Interviewer: The target is a WGR domain protein from Leptospira, with this sequence: MKHYLTFQDDKSDKFWQIEVSENSFTVTYGKTGTSGQTQIKTFDDKEICLKEAKKLISEKLKKVM

The starting antibody Fv, numbered sequentially along each chain, is: VH: EVKLVESGGGLVKPGGSLKLSCAASGFTLRRSLVSWVRQTADKRLEWVASISVKGTTFYSGSVKGRFTISRDIARNILYLQMSSLRSEDTAMYYCARTDYRYDALYYWGQGTLVTVSA VL: DVVVTQTPLSLPVSLGDQASISCRSSQSLENWNGIQNLEWYLQKPGQSPKLLIYKASNRASGVPDRFSGSGSGTDFTLKISRVEAEDLGVYYCFQTLNVYQTFGGGTKLEIK

Structure prediction before any mutation:
Amino acid sequence: MKHYLTFQDDKSDKFWQIEVSENSFTVTYGKTGTSGQTQIKTFDDKEICLKEAKKLISEKLKKVM
Amino acid sequence: EVKLVESGGGLVKPGGSLKLSCAASGFTLRRSLVSWVRQTADKRLEWVASISVKGTTFYSGSVKGRFTISRDIARNILYLQMSSLRSEDTAMYYCARTDYRYDALYYWGQGTLVTVSA
Amino acid sequence: DVVVTQTPLSLPVSLGDQASISCRSSQSLENWNGIQNLEWYLQKPGQSPKLLIYKASNRASGVPDRFSGSGSGTDFTLKISRVEAEDLGVYYCFQTLNVYQTFGGGTKLEIK
Repeated sequence: MKHYLTFQDDKSDKFWQIEVSENSFTVTYGKTGTSGQTQIKTFDDKEICLKEAKKLISEKLKKVM
Repeated sequence: EVKLVESGGGLVKPGGSLKLSCAASGFTLRRSLVSWVRQTADKRLEWVASISVKGTTFYSGSVKGRFTISRDIARNILYLQMSSLRSEDTAMYYCARTDYRYDALYYWGQGTLVTVSA
Repeated sequence: DVVVTQTPLSLPVSLGDQASISCRSSQSLENWNGIQNLEWYLQKPGQSPKLLIYKASNRASGVPDRFSGSGSGTDFTLKISRVEAEDLGVYYCFQTLNVYQTFGGGTKLEIK
């Protein structure tokens, strides 16, 4: 599962991306066109990982709308 | 019980190579974010490298291009292949595993000593 | 690169004293989700480092409540309300804002 968002924040183009793989997800974010910052979250359970990722996607969508 | 046991340290000359191993038990490397961290004689700690669940690798600038983190999933062993060794690479090398509850390095091995000396 | 600077380098105390250790980051450690990506570790003599505090202010399991972490952005503090002999060793802050991580230089907690 992969979601990629772009948005404006204080007149700069930004991106936010999450990619879920098994029991881990990776969030990458920053200025559009840069490599950005990368954070990795790992869980003991694939289902918990997916649930947390879906929660973060929902929260991020509300924030950038 | 989660355990990490490093081995393969020793004395090596500058420019040489050495391969460290970290035998993991009580968990599977396939599902783990694992790292190498080193400590120099002055007690400074330095993150060296990490490998993600997907197998994506990350390196500190001080070792990038010279060190390779890898894993043998079937044997549950984490490796650090070190090449072009320098005196500043002299350190105690720890392997460590991120715990999902803390999102932090909760599990550490005992370390293996690498000495790079002419 | 993100640099974290610890002060003091050496902290002599008497048992029962309060101890305070500072960690300052070259850039904010707050991520997109508001999490403060700062950890504290203690290394006792002859041992591997042990996690004390994660996400700036949360104690790991088994860590006594005399340890408290605080701070946000670029300024972080670890406090020990009443130092005990078992608290002696070297304390490190560690930033995890990105996959490229860095430790502070360490603070040696020792008896006067």

Designer: Every structure and outcome here is computed rather than measured, with each effect drawn from a comparison of predicted interfaces.

Interviewer: Does isoleucine in place of VH Thr56 reduce the binder's predicted affinity for the target?

Designer: Yes, it is predicted to reduce it greatly. Thr56, in CDR-H2, has no lasting contact with the target, yet with isoleucine there the antibody can no longer be placed reliably. The contacts don't explain this. Losing the hydroxyl might disturb the loop's shape, but that is conjecture. We keep threonine.

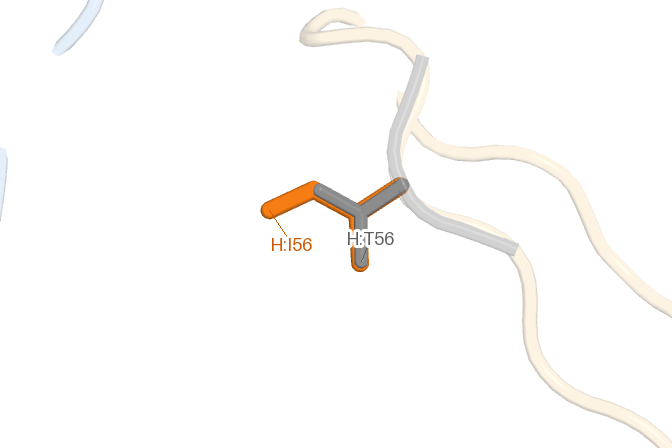
Isoleucine in place of VH Thr56 is overlaid on the earlier pose, with the old side chain gray, the new one orange, and no target residue (blue in these close-ups) near enough to draw. Throughout, dashed lines are the polar contacts of just the one model drawn; the discussion ignores those that don't recur across predictions.

Interviewer: Is tyrosine in place of VH Leu33 a neutral change as far as binding goes?

Designer: No, it is predicted to be highly detrimental. Leu33, in CDR-H1, rests against the target's Ile40, a nonpolar side chain on a strand. With tyrosine, no dependable binding arrangement emerges. Its long, rigid side chain may need more room than this spot offers, so leucine stays.

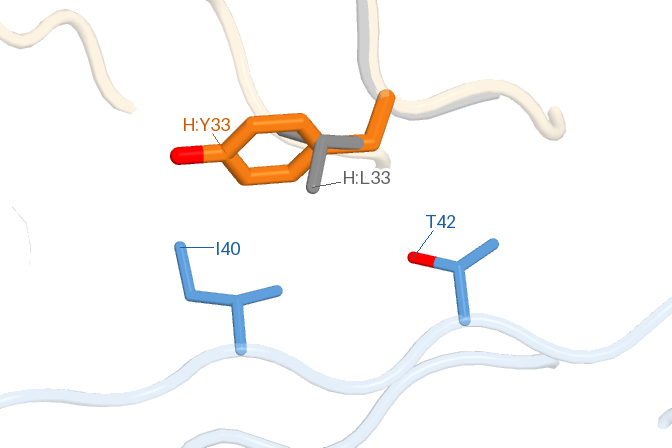
Tyrosine in place of VH Leu33 is overlaid on the earlier pose, with the target's Ile40 and Thr42.

Interviewer: Does aspartate in place of VL Leu97 make this a weaker binder?

Designer: Yes, a much weaker one in the prediction. Leu97, in CDR-L3, lies against the target's Gln37 and hydrogen bonds to the target's Gln39 through its backbone. The aspartate variant has no trustworthy pose. Aspartate could in principle make the same backbone bond, so I suspect the trouble is exchanging a nonpolar packing surface for a charge that is costly to shield from water. Leucine remains.

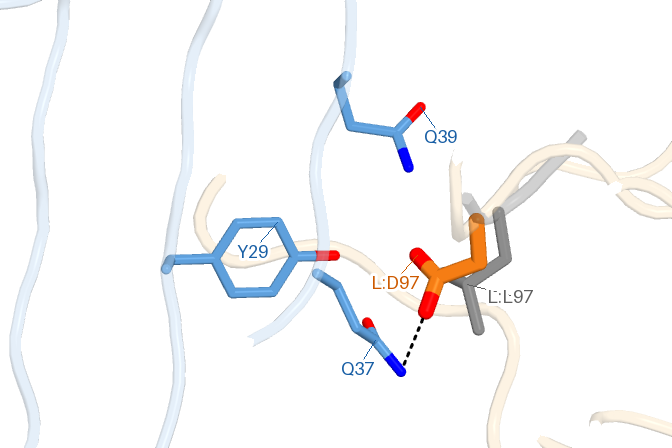
Aspartate in place of VL Leu97 is shown with the target's Tyr29, Gln37 and Gln39.

Interviewer: Would lysine in place of VH Arg31, together with phenylalanine in place of VL Trp32, strengthen the grip?

Designer: No, the predicted grip weakens sharply. Arg31, in CDR-H1, touches the target's Asn23, bonds to it through its own backbone, and hydrogen bonds to the backbone of the target's Asp44. Trp32, in CDR-L1, covers a hydrophobic patch formed by the target's Trp16, Val27, Tyr29 and Leu56. With both replaced, the pose becomes uncertain.

Both replacements look conservative, but lysine has fewer ways to donate hydrogen bonds than arginine, and phenylalanine covers less surface than tryptophan. Either or both could be responsible, and neither is carried forward.

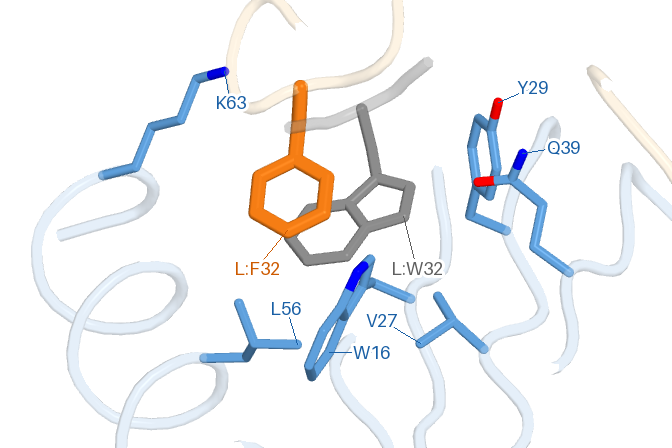
Phenylalanine in place of VL Trp32 is overlaid on the earlier pose, near target residues including Trp16, Val27, Tyr29 and Leu56.

Interviewer: Summarise the binding consequence of isoleucine in place of VH Arg31.

Designer: Reduced binding is predicted, and the complex has no well-defined arrangement. Isoleucine still has a backbone to offer the target's Asn23, but its side chain cannot hydrogen bond to the backbone of the target's Asp44. A hydrocarbon seems a poor match for these polar loops, and we leave it out.

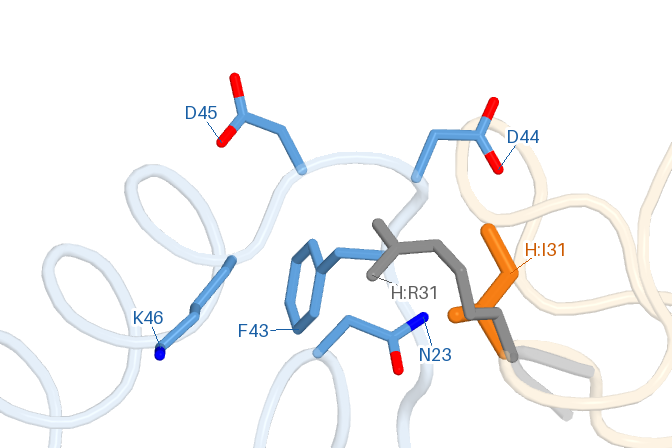
Isoleucine in place of VH Arg31 is shown near target residues including Asn23, Phe43 and Asp44.

Interviewer: What does serine in place of VH Arg31 do to binding?

Designer: Decline, as predicted. Again the antibody finds no reliable placement. Serine can hydrogen bond, but it is probably too short to stand in for arginine at the target's Asn23 and Asp44. I infer that the position benefits from reach as well as polarity, so the starting sequence is still the working design.

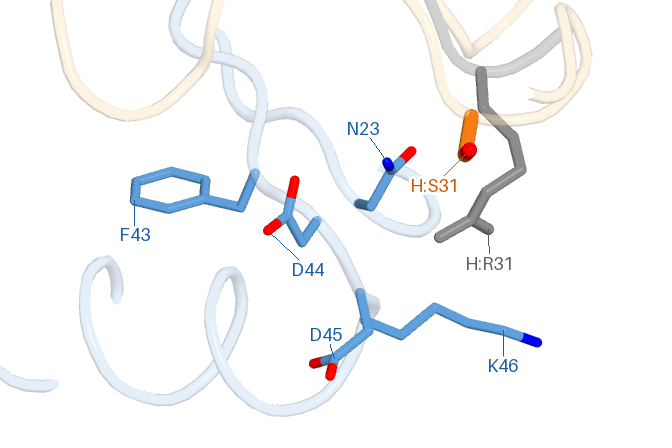
Serine in place of VH Arg31 is shown near target residues including Asn23, Phe43 and Asp44.

Interviewer: Does tyrosine in place of VH Phe58 reduce affinity?

Designer: No, it raises the predicted affinity. Phe58, in CDR-H2, sits against the target's Ile40, and tyrosine does the same. The added hydroxyl may give the ring's edge a better match with water while its face keeps the nonpolar contact. No new hydrogen bond to the target appears, so the contacts alone don't account for the gain. Tyr58 enters the working design.

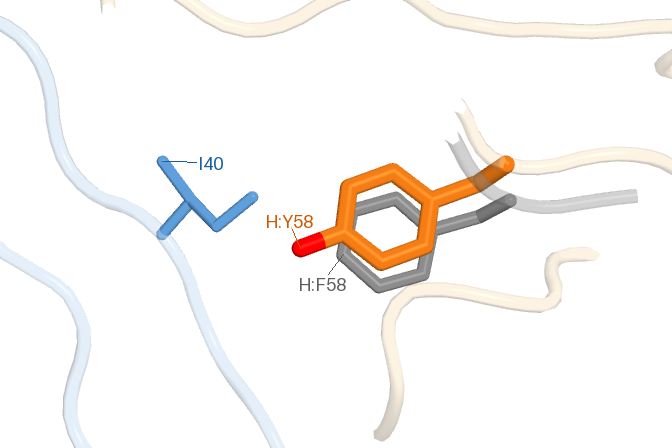
Tyrosine in place of VH Phe58 is shown with the target's Ile40.

Interviewer: Is valine in place of VH Asp99 neutral?

Designer: No, it is computed to be detrimental. Neither residue at this CDR-H3 position keeps a contact with the target, so any cause is probably indirect. Aspartate might help shape the loop, which carries VH Tyr100 to the target's Phe43 and Asp44. We retain it.

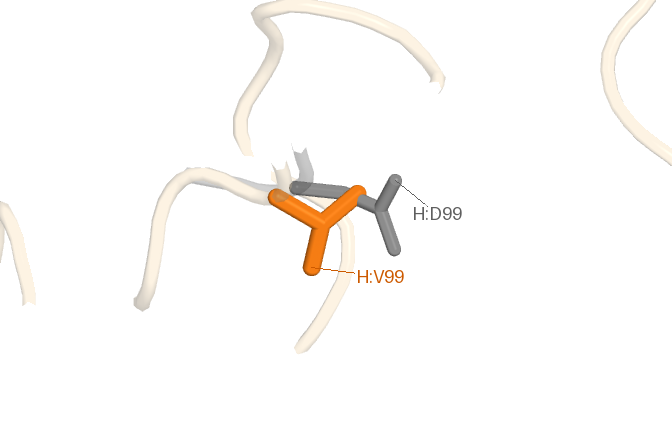
Valine in place of VH Asp99 is shown, with no target residue near enough to draw.

Interviewer: Can you tell me whether arginine in place of VH Lys54, with lysine in place of VL Glu30, makes a weaker binder?

Designer: Yes, the predicted binding is weaker. Lys54, in CDR-H2, forms a salt bridge with the target's Glu19. Arginine preserves that bridge and also lies against the target's Ser21. In CDR-L1, Glu30 only grazes the target's Tyr29, as does the lysine replacing it.

No lost contact explains the result, and I can't separate the bulkier arginine from the charge reversal in VL. The working design takes neither.

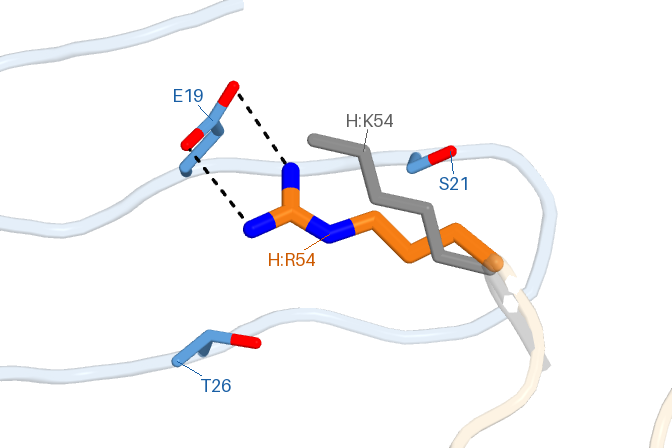
Arginine in place of VH Lys54 is shown with the target's Glu19, Ser21 and Thr26.

Interviewer: Would glutamate in place of VH Leu33 strengthen the grip?

Designer: No, it is expected to weaken the grip severely. Leucine's contact with the target's Ile40 gives way to a complex with no settled pose. Glutamate would put a negative charge beside a hydrocarbon that cannot compensate for the water it displaces. That is a plausible reason, and we drop the replacement.

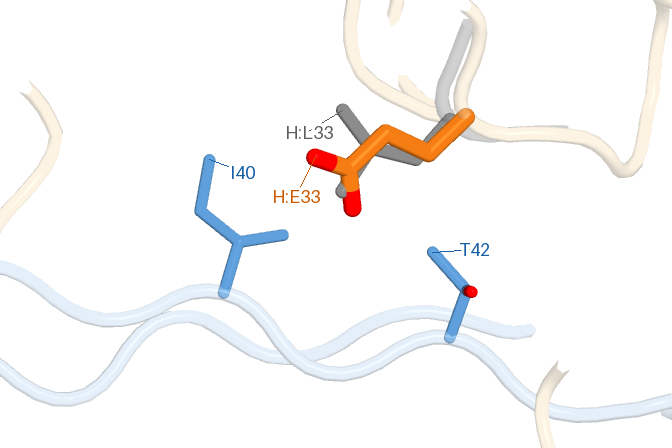
Glutamate in place of VH Leu33 is overlaid on the earlier pose, with the target's Ile40 and Thr42.

Interviewer: How would you summarise histidine in place of VH Leu33?

Designer: Enhanced binding, according to the prediction. Histidine keeps the contact with the target's Ile40, although elsewhere VL Trp32 loses touch with the target's Leu56. Histidine is smaller than tyrosine and, unlike glutamate, can readily be uncharged, so the position seems to suit a neutral side chain of moderate size. Why it beats leucine isn't evident from the contacts. His33 joins Tyr58 in the working design.

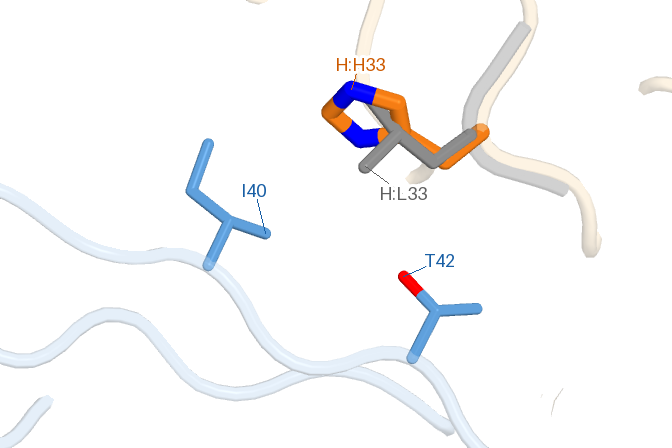
Histidine in place of VH Leu33 is shown with the target's Ile40 and Thr42.

Interviewer: Give me a word for the effect of aspartate in place of VL Asn31.

Designer: None, or nearly none, in the predicted binding. This CDR-L1 residue touches and hydrogen bonds to the target's Gln39 in either form, which makes sense because glutamine can donate a hydrogen bond to an amide or a carboxylate.

The surroundings do shift. VL Trp32 gains a hydrogen bond to Gln39 and returns to the target's Leu56. Meanwhile VL Asn37 and the backbone of VL Thr96 lose their bonds to Gln39, and VL Asn98 stops packing against the target's Gln37. These changes appear to cancel, and the working design keeps asparagine.

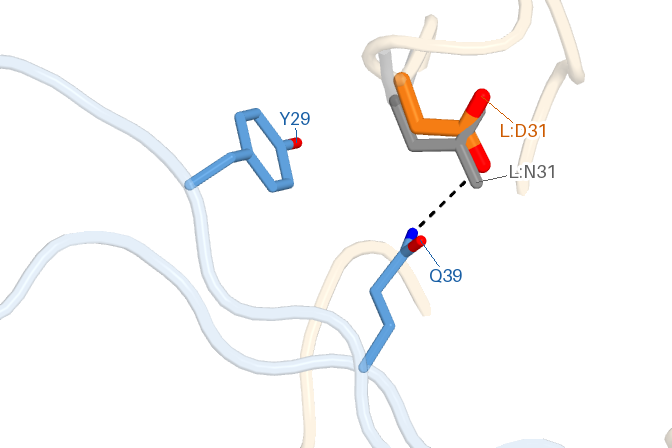
Aspartate in place of VL Asn31 is shown with the target's Tyr29 and Gln39.

Interviewer: With VH His33 now present, does valine in place of VH Asp99 reduce affinity?

Designer: Yes, the predicted affinity falls here too. Position 99 still makes no persistent target contact, and VL Trp32 even regains the target's Leu56, so the contacts offer no explanation. Seeing the same loss in both backgrounds supports an indirect role for aspartate, and it stays.

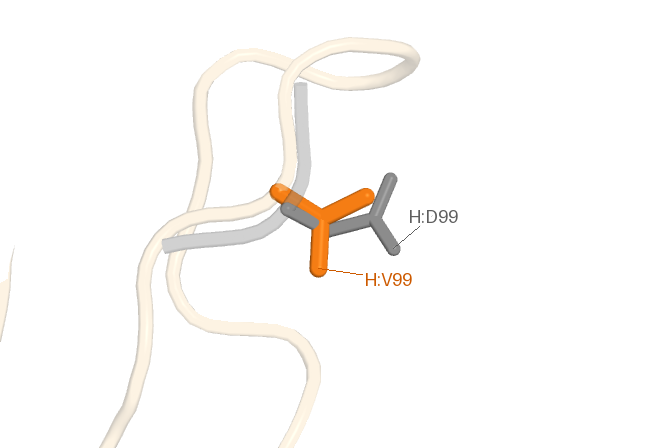
Valine in place of VH Asp99 is shown, again with no target residue near enough to draw.

Interviewer: Is glutamine in place of VH Lys54, with histidine in place of VL Asn98, a neutral change?

Designer: Yes, about neutral by prediction. Glutamine gives up the salt bridge to the target's Glu19, but stays against the target's Ser21 and adds a hydrogen bond to its backbone. In CDR-L3, histidine loses asparagine's hydrogen bond to the target's Gln37 while still touching that residue. It keeps the bond to the backbone of the target's Thr38 and now packs there too.

Each position trades one interaction for another, though a gain at one could be masking a loss at the other. The salt bridge looks dispensable, at least in this pairing. The working design is unchanged.

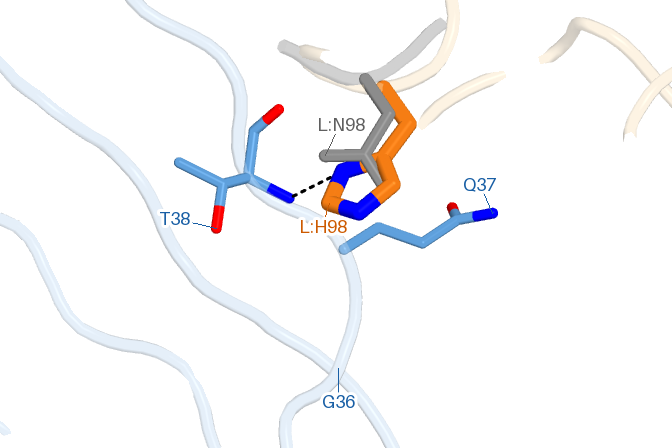
Histidine in place of VL Asn98 is shown with the target's Gly36, Gln37 and Thr38.

Interviewer: Does tyrosine in place of VH Ser52, with aspartate in place of VL Asn31, make a weaker binder?

Designer: Not weaker; it is predicted to be stronger, in fact. Ser52, in CDR-H2, hardly reaches the target's Ile40, whereas tyrosine packs against it, and VH His33 loses its contact there. Asp31 holds on to the target's Gln39. As before, VL Trp32 gains a hydrogen bond to Gln39 while VL Asn37 and Thr96 lose theirs. Trp32 also extends to the target's helical residues Leu56 and Lys60.

Since Asp31 alone makes little difference in this same background, Tyr52 is the likelier source of the gain, perhaps by covering Ile40 more fully. The two may also cooperate, and both are carried forward.

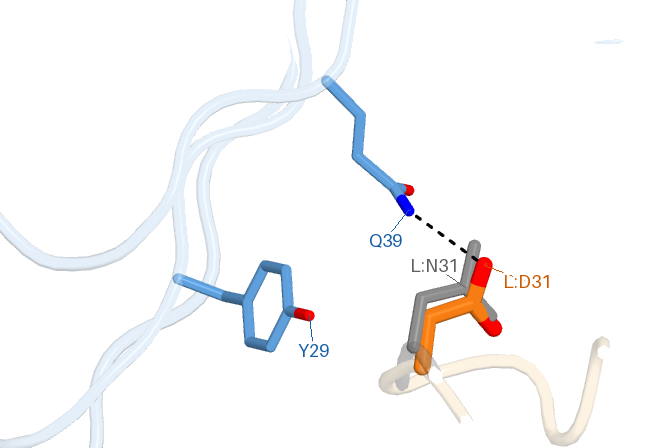
Aspartate in place of VL Asn31, from the variant that also carries VH Tyr52, is shown with the target's Tyr29 and Gln39.

Interviewer: Which design is best overall?

Designer: That one, with VH His33, Tyr52 and Tyr58 and VL Asp31. It is predicted to bind far better than the starting design, although confidence in its interface is only moderate.

Its sequence is: VH: EVKLVESGGGLVKPGGSLKLSCAASGFTLRRSHVSWVRQTADKRLEWVASIYVKGTTYYSGSVKGRFTISRDIARNILYLQMSSLRSEDTAMYYCARTDYRYDALYYWGQGTLVTVSA VL: DVVVTQTPLSLPVSLGDQASISCRSSQSLEDWNGIQNLEWYLQKPGQSPKLLIYKASNRASGVPDRFSGSGSGTDFTLKISRVEAEDLGVYYCFQTLNVYQTFGGGTKLEIK

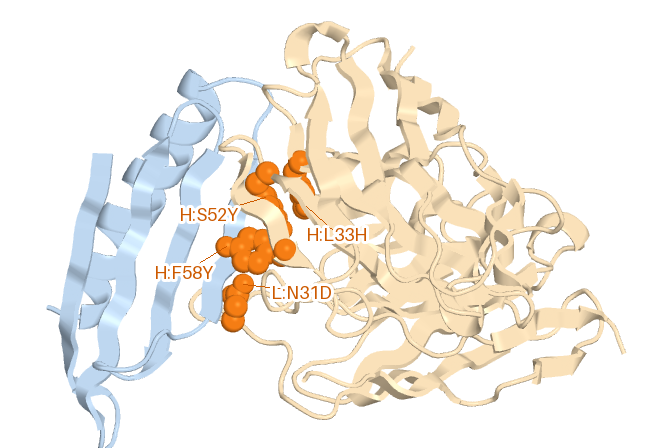
The whole final complex is shown with the target pale blue, the binder pale orange and the side chains that differ from the start as orange spheres.

Interviewer: What does this target want from a binder?

Designer: The predictions favor uncharged packing around the target's Ile40, supplied by tyrosines at VH 52 and 58 and by VL Val99, with a moderately sized residue such as histidine at VH 33. The target's patch around Trp16, Val27, Tyr29 and Leu56 takes a broad aromatic, VL Trp32, though that residue is never varied alone.

Along the target's strand from Gln37 to Gln39, they favor backbone hydrogen bonds from VL Leu97 and Val99, leucine's packing, and polar partners at VL 31 and 98. The target's Asn23 and Asp44 loops suit the long hydrogen bond donor VH Arg31, with VH Tyr100 against the target's Phe43 and Asp44. VH Lys54 pairs with the target's Glu19, apparently with some latitude, and VH Asp103 pairs with the target's Lys41, a bridge no variant tests directly.

They disfavor tyrosine or glutamate at VH 33, aspartate at VL 97, and shorter substitutes for VH Arg31. They also disfavor branched hydrocarbons in place of VH Thr56 and Asp99, even though neither has a lasting contact with the target.